The target is a DNA repair protein from Hyphomicrobiales.

Target sequence: MKHEGYIAEVSYEDGDALMNGVVVNARGTLHFAGRDIDDLRRAFAETIDDYREWCKDRGVEPEKPYSGTLSLRIPPELHKRVAEQAAKAGESINQFIAARLADVA

Starting binder sequence: ESILKRFFRTLSESERKMIREIAEAVKKGEGAEIEVSARMLHDILDMFIVFLLKHGKISASESRSFKRRAYDAVEERSSEKVFELIAELLVKAQ

Computed backbone of the complex, before any changes:
């Protein structure tokens, strides 16, 4: 599937009610989904338009892939902000994230 | 079966390994640090956002907002923005 110089790979899984698309020639892979081919084409166009808008706003080249590593460090301030959103009394944000990820990892 | 568990089953072995490494770092707590592939981190976040959209956990407008936050977090290499996004997506997955 092609749109304005972008290329997407399309797939469908038996267990899904939806078709899937993955843009393969952007900075990262850009995922989208649709109920049928027309919906998928609209989702593709919207995904590309939004990506281009972000690239323009940030002054980044849309074709330059993400590269290298990113160092992730747990900051103290995260505990306060996300705790307010997680809404569970007595559970720290580290406990919330760790519990949910451990449940699947 | 939880939506998060269904999502985890769709991941490659290397993607699952990254999620396990992130989980271990979070369990260690404040100041724990790991290095991850910037491209793989972005791809997993983007995949999860669309998975939540597909399963009715977020709206189309929320999906667009979350995707832009993922782009920002990775481009800026901001641990704070990455973990804020992860936490908010996990809330939506409930």
């Amino acid at each position: 599937m092609k749109h304005e110089g972008y290329i997407a790979e399309v797939s469908y899984e038996d267990g899904d009610a939806l078709m899937n698309g993955v843009v393969v020639n952007a900075r990262g892979t850009l995922h989208f989904a649709g109920r049928d081919i027309d919906d998928l084409r609209r989702a593709f166009a919207e995904t590309i338009d939004d990506y281009r808008e972000w690239c323009k706003d940030r002054g980044v080249e849309p074709e330059k892939p993400y590269s290298g590593t990113l160092s992730l460090r747990i900051p103290p301030e995260l505990h306060k902000r996300v705790a307010e959103q997680a809404a569970k009394a007595g559970e720290s944000i580290n406990q919330f994230i760790a519990a949910r990820l451990a449940d699947v990892a | 079966e939880s939506i998060l568990k269904r999502f985890f089953r769709t991941l490659s072995e290397s993607e699952r390994k990254m999620i396990r490494e992130i989980a271990e770092a979070v369990k260690k707590g404040e100041g724990a640090e790991i290095e991850v592939s910037a491209r793989m981190l972005h791809d997993i976040l983007d995949m999860f956002i669309v998975f939540l959209l597909k399963h009715g956990k977020i709206s189309a407008s929320e999906s667009r907002s979350f995707k832009r936050r993922a782009y920002d977090a990775v481009e800026e290499r901001s641990s704070e923005k990455v973990f804020e996004l992860i936490a908010e997506l996990l809330v939506k997955a409930q």

Every structure and binding effect described here is a computational prediction, not a measurement.

## Round 1

The binder substitutions Glu33Asp, Asp43Asn and Ala87Gln ranked worse than the starting design, which remained the baseline, the best design so far. The binder shifted, the shorter Asp33 lost target Ser71 and Arg73, and Gln87 lost alanine's packing against target Ile97. Asn43 still hydrogen-bonded to target Thr29, but no longer to its backbone.

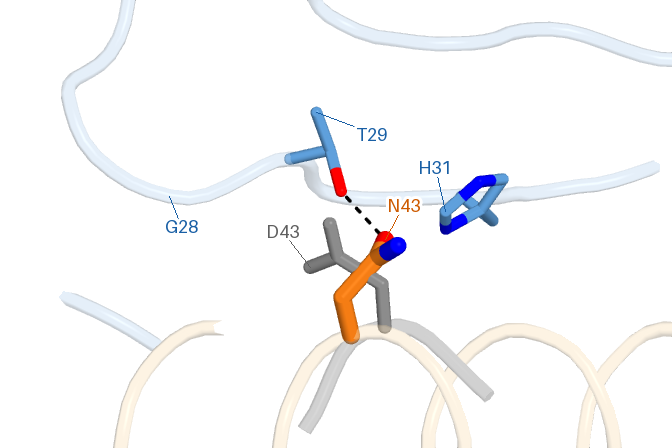
Asp43Asn is shown beside target Thr29 and His31, with the old side chain gray, the new one orange and target residues blue. Here and below, any dashes link polar atoms that lie close in one sampled model; the text goes by what most predictions agree on, which may be fewer bonds.

## Round 2

With Lys27Arg, Arg77Phe, Glu88Lys and Leu90Asp, predicted binding was far weaker, and no reliable pose emerged. Binder Leu90 had nestled among target Phe96, Ile97, Arg100 and Leu101, a largely hydrophobic patch that probably disfavors aspartate. Binder Arg77 had hydrogen-bonded to the target backbone at Ser67 and Thr69, which a phenyl ring cannot do.

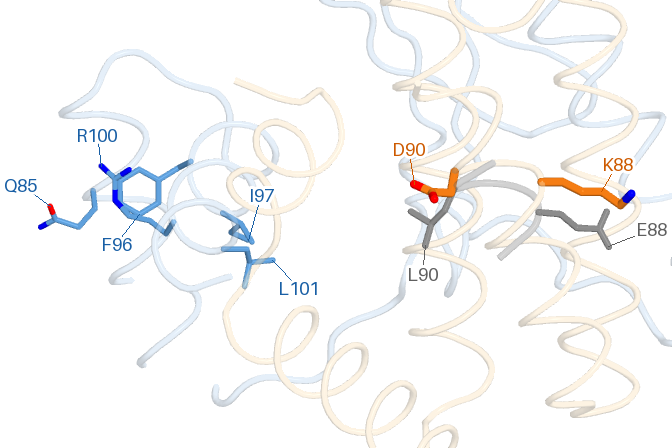
Leu90Asp and Glu88Lys appear with target Phe96, Ile97, Arg100 and Leu101.

## Round 3

Glu30Pro, Ile34Val, His42Ser and Asp43Ser had a positive predicted effect, and all four entered the baseline. Val34 kept its backbone pairing with target Leu72 and added packing against it. Ser43 preserved aspartate's hydrogen bonds to target Thr29, suggesting that a small hydroxyl suffices there. Pro30 still touched target Pro76, while Ser42 kept target Tyr66 but lost Gly28. No single substitution can be credited.

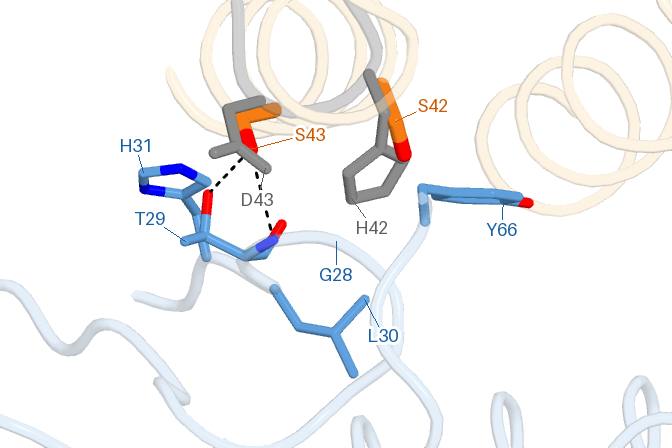
Asp43Ser and His42Ser are drawn with target Gly28, Thr29 and Tyr66.

## Round 4

The combination of Phe8Tyr, Ala32Met, Met47Tyr and Glu76Asp was computed to be unfavorable. In a shifted pose, Tyr8 lost target Val104 and Met32 lost the backbone hydrogen bond to target Ile74. Tyr47 and Asp76 retained their target partners, His31 and Arg58, making them less likely causes.

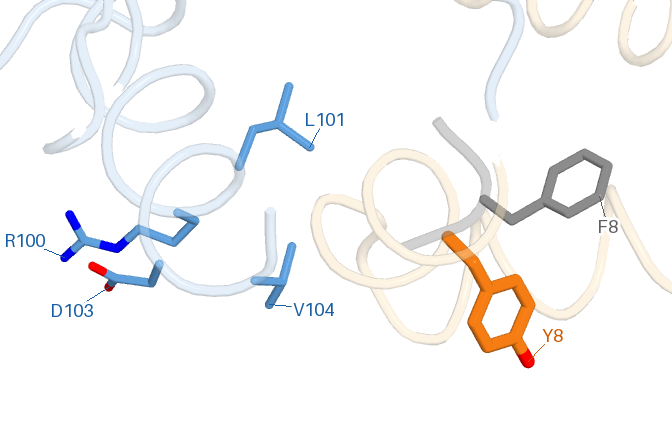
Phe8Tyr is shown near target Leu101, Asp103 and Val104.

## Round 5

Ala32Ser, Phe83Ile and Ile86Thr ranked far worse. Binder Phe83 had rested against target Leu72, Ile74 and Pro75, but in the displaced binder none of the new residues held a steady contact. Isoleucine and threonine branch close to the backbone, which may have suited this helix poorly.

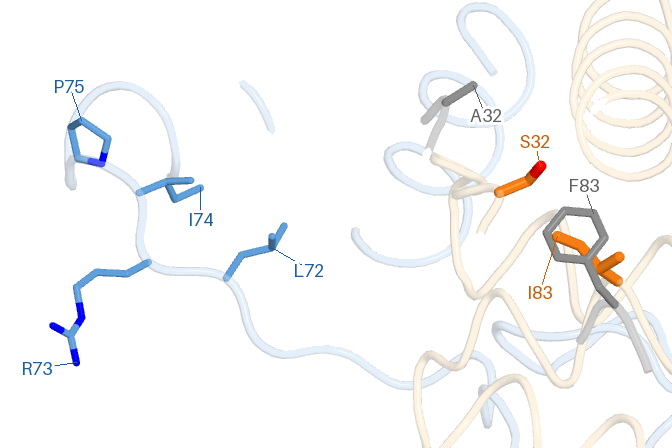
Phe83Ile and Ala32Ser appear with target Leu72, Ile74 and Pro75.

## Round 6

For Ala25Lys, Pro30Ala, Leu41Gln and Lys67Arg, the predicted effect was strongly negative. Binder Ala25 had touched target Ile74, and binder Leu41 had grazed target Leu70 and Leu72, so polar replacements may have been unwelcome there. Binder Lys67 had hydrogen-bonded to the backbone of target His31; without a dependable pose, whether arginine could do so was unknown.

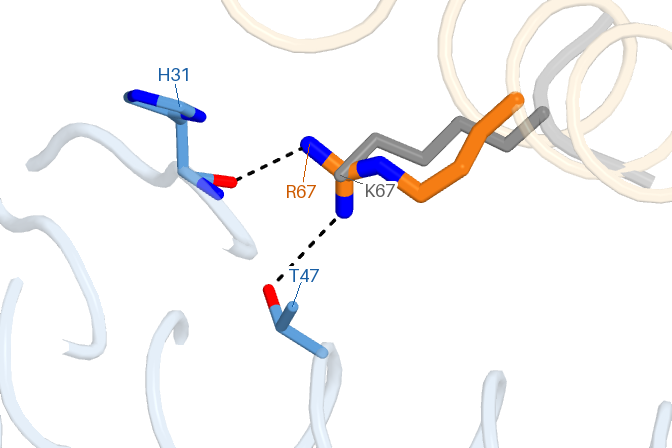
Lys67Arg is drawn with target His31 and Thr47.

## Round 7

Phe8Ile, Val34Leu and Lys54Glu made predicted binding much weaker. As the binder moved, Ile8 lost target Val104, and Leu34 lost both pairing and packing with target Leu72. Leucine generally favors strands less than valine or isoleucine, a possible reason. Glu54 still lay against target Leu18 and Ala33 but lacked lysine's hydrogen bond to Asn20.

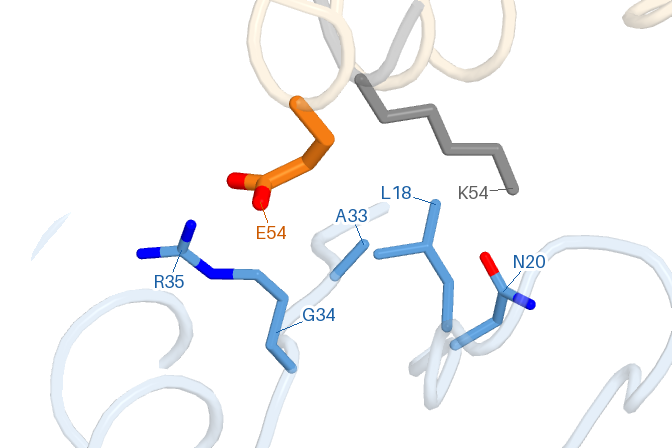
Lys54Glu is shown with target Leu18, Asn20 and Ala33.

## Round 8

Together, Ala38Asn, Ser43Leu and Glu76Asp were computed to be highly unfavorable. The pose shifted, and Asn38 lost target Tyr66 and the backbone bond to Gly68. Leu43, whose side chain cannot hydrogen-bond, gave up target Thr29 and only brushed His31. Asp76 again kept the salt bridge to target Arg58.

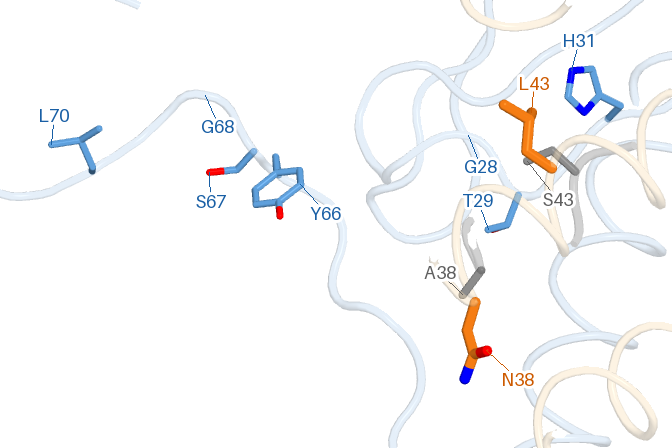
Ser43Leu and Ala38Asn appear with target Thr29, His31, Tyr66 and Gly68.

## Round 9

The variant carrying Val26Gly, Ser43Arg, Asp46Phe and Glu75Asp ranked far worse and could not be placed confidently. Glycine removed a side chain that had contacted target Asn94, Ile97 and Ala98. Bulky residues replaced the small hydrogen-bonding partners of target Thr29 and His31, and Asp75 may have been too short to reach target Arg27.

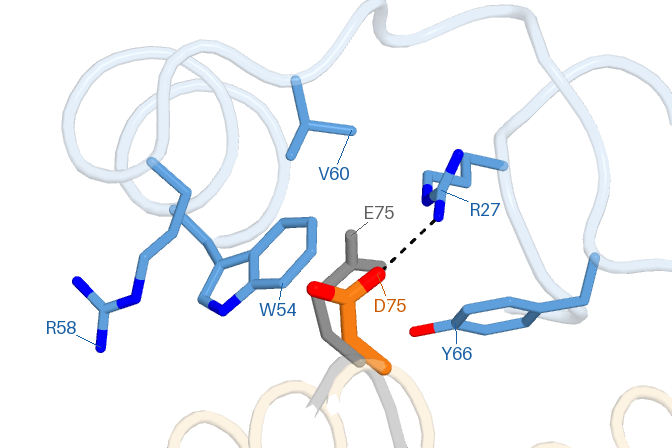
Glu75Asp is drawn with target Arg27, Trp54 and Val60.

## Round 10

After Asp46Tyr, Val50Leu and Asp72Asn, predicted binding was far weaker, with no trustworthy pose. Binder Asp46 had hydrogen-bonded to the backbone of target His31, and binder Val50 had sat against target His31 and Phe32, so larger residues may have crowded this surface. Asn72 removed the charge that had paired with target Arg58.

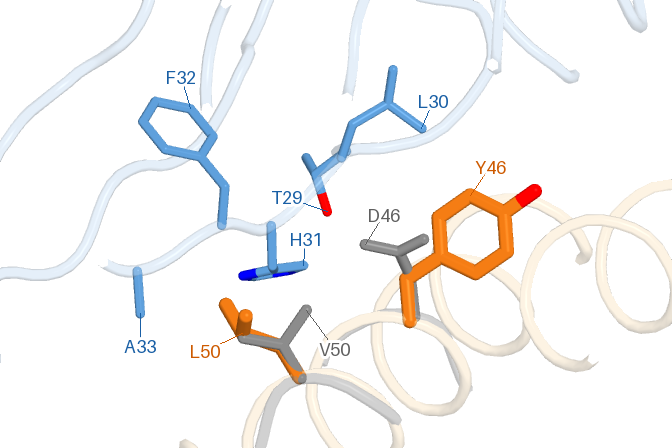
Asp46Tyr and Val50Leu are overlaid on the baseline pose beside target Leu30, His31 and Phe32.

## Round 11

Gly31Ala, Ala32Tyr, Val36His and Glu75Asp had a large negative predicted effect. The binder adopted a different pose, and the three altered strand residues lost their backbone bonds to target Ile74 and Leu70. Side chains, it seems, can upset even backbone-mediated pairing. Asp75 kept target Trp54 but lost Val60 and the Arg27 salt bridge.

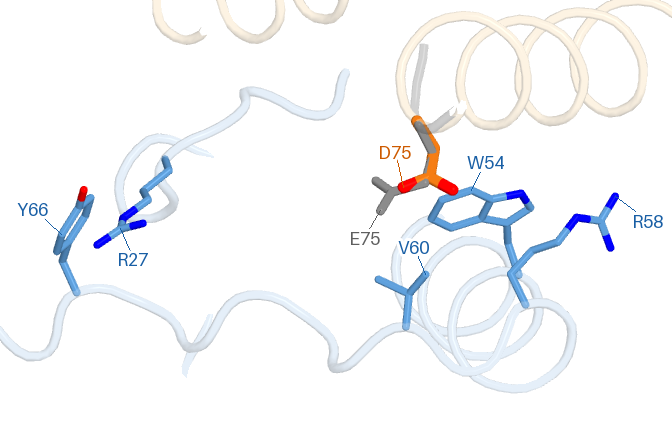
Glu75Asp appears among target Arg27, Trp54, Arg58 and Val60.

## Round 12

Phe8Trp, Glu35Thr and Glu88Asp ranked much worse. The binder shifted, Trp8 lost target Val104, Thr35 lost target Ser71, and Asp88 lost a marginal contact with target Val82. Tyrosine, isoleucine and tryptophan had now all failed to hold phenylalanine's contact at position 8, hinting at a particular fit, although none was tested alone.

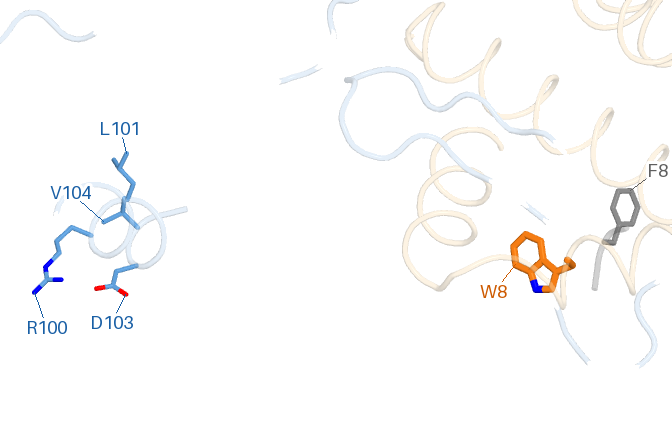
Phe8Trp is shown with target Arg100, Leu101 and Val104.

## Round 13

Introducing Ala23Leu, Glu84Asp and Gln94Glu was computed to be very unfavorable. In the shifted complex, Leu23 lost target Leu101, perhaps being too bulky for alanine's place, and Asp84 made no stable contact. Glu94 lost target Phe96 and Arg100, even though its charge might have been expected to attract the arginine.

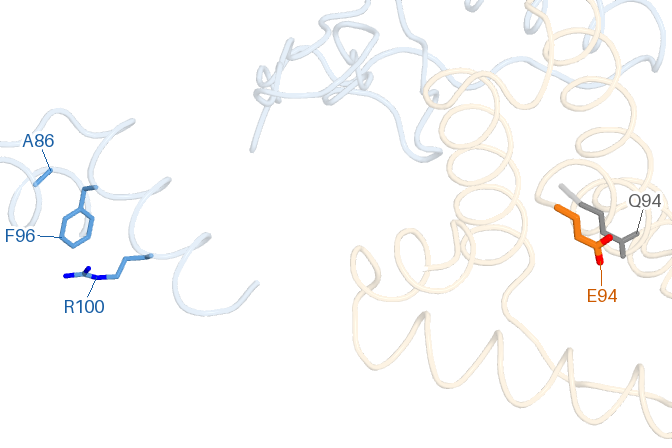
Gln94Glu is drawn with target Ala86, Phe96 and Arg100.

## Round 14

With Tyr71Gln, Val82Ile and Phe83Leu, predicted binding was stronger, and all three joined the baseline. The larger Ile82 reached target Leu70 as well as Leu72. Leu83 kept target Ile74 and exchanged Leu72 and Pro75 for Leu78; leucine may suit this helix better than the isoleucine of round 5. Gln71 retained target Trp54 but lost Leu30 and Tyr51. Improved hydrophobic fit plausibly outweighed those losses, though the individual contributions were not separated.

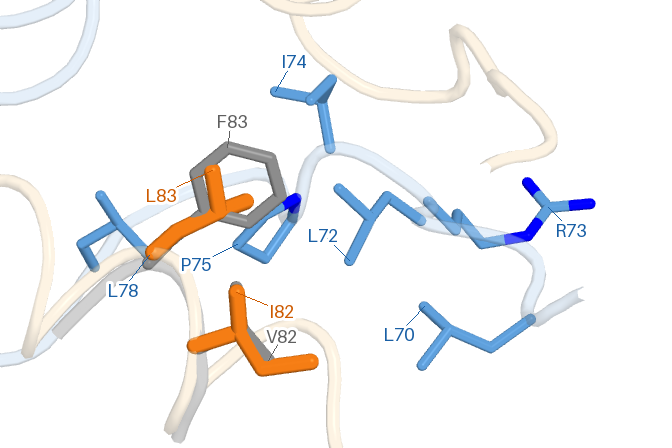
Phe83Leu and Val82Ile appear with target Leu70, Leu72, Ile74 and Leu78.

## Round 15

The predicted effect of Arg16Leu, Arg64Phe, Glu84Phe and Ala87Lys was sharply negative, and the pose was left uncertain. Phe84 could not reproduce glutamate's salt bridge with target Arg81, and Lys87 put a long, charged chain where alanine had met target Ile97. Binder Arg16 had contacted target Val104, whereas binder Arg64 had only skimmed target Asp50.

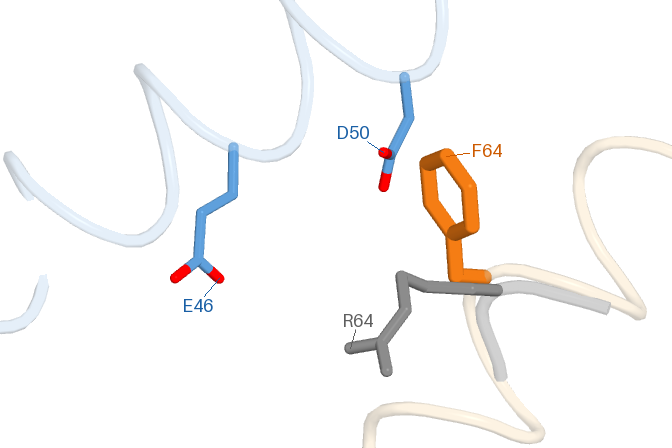
Arg64Phe is overlaid on the baseline pose near target Glu46 and Asp50.

## Round 16

Ser37Asp, Arg39Glu and Ala60Arg ranked worse. Asp37 remained peripheral, and Glu39 kept target Tyr66 but lost arginine's hydrogen bond to the backbone of target Arg27. Binder Ser43 also lost its bond to the target Thr29 backbone. New salt bridges, from binder Arg60 to target Asp39 and binder Arg64 to target Glu46, apparently did not compensate.

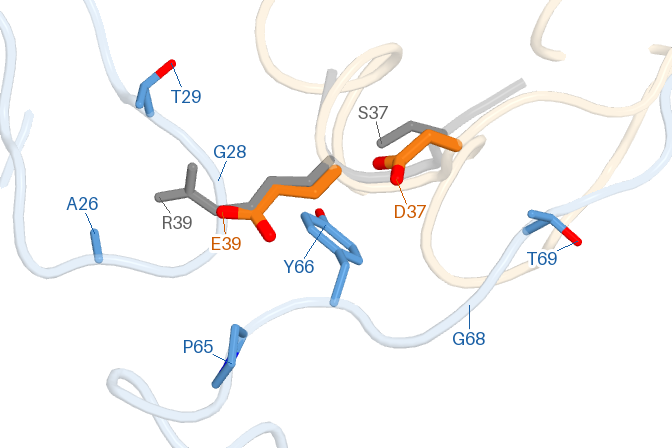
Arg39Glu and Ser37Asp are shown with target Thr29, Tyr66 and Gly68.

## The resulting design

The best design came from round 14 and ranked far better than the start. It carried Glu30Pro, Ile34Val, His42Ser, Asp43Ser, Tyr71Gln, Val82Ile and Phe83Leu.

Final binder sequence: ESILKRFFRTLSESERKMIREIAEAVKKGPGAEVEVSARMLSSILDMFIVFLLKHGKISASESRSFKRRAQDAVEERSSEKILELIAELLVKAQ

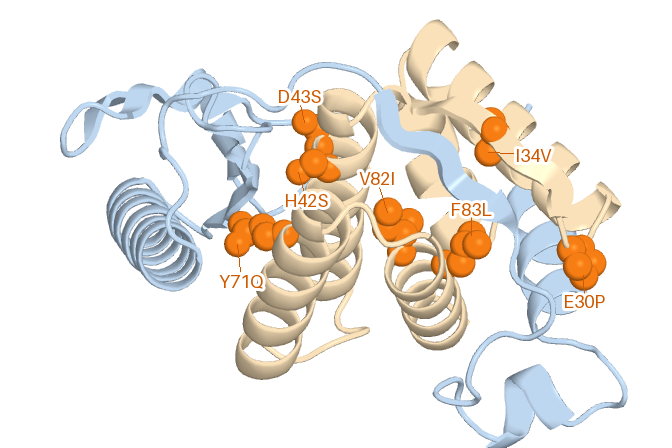
The whole complex shows the target in pale blue, the binder in pale orange and the side chains changed from the start as orange spheres.

## What this target wants from a binder

Because substitutions always came in groups, these preferences are inferences. The predictions favored a binder strand paired with target Leu70, Leu72 and Ile74, with small Gly31 and Ala32 followed by branched Val34 and Val36. Binder Ile82 and Leu83 added aliphatic packing against that stretch. The target helix around Ile97, Leu101 and Val104 suited the binder's nonpolar Phe8, Val26 and Leu90, with small alanines at 23 and 87.

Among polar contacts, the predictions favored compact hydrogen-bonding side chains at binder positions 43 and 46, facing target Thr29 and His31, and arginines at 39 and 77 reaching the target backbone. Acidic binder residues Asp72, Glu75 and Glu84 complemented target Arg58, Arg27 and Arg81, respectively.

The predictions disfavored bulkier residues at the small positions, charges against hydrophobic patches, and peripheral salt bridges gained at the expense of hydrogen bonds to the target backbone.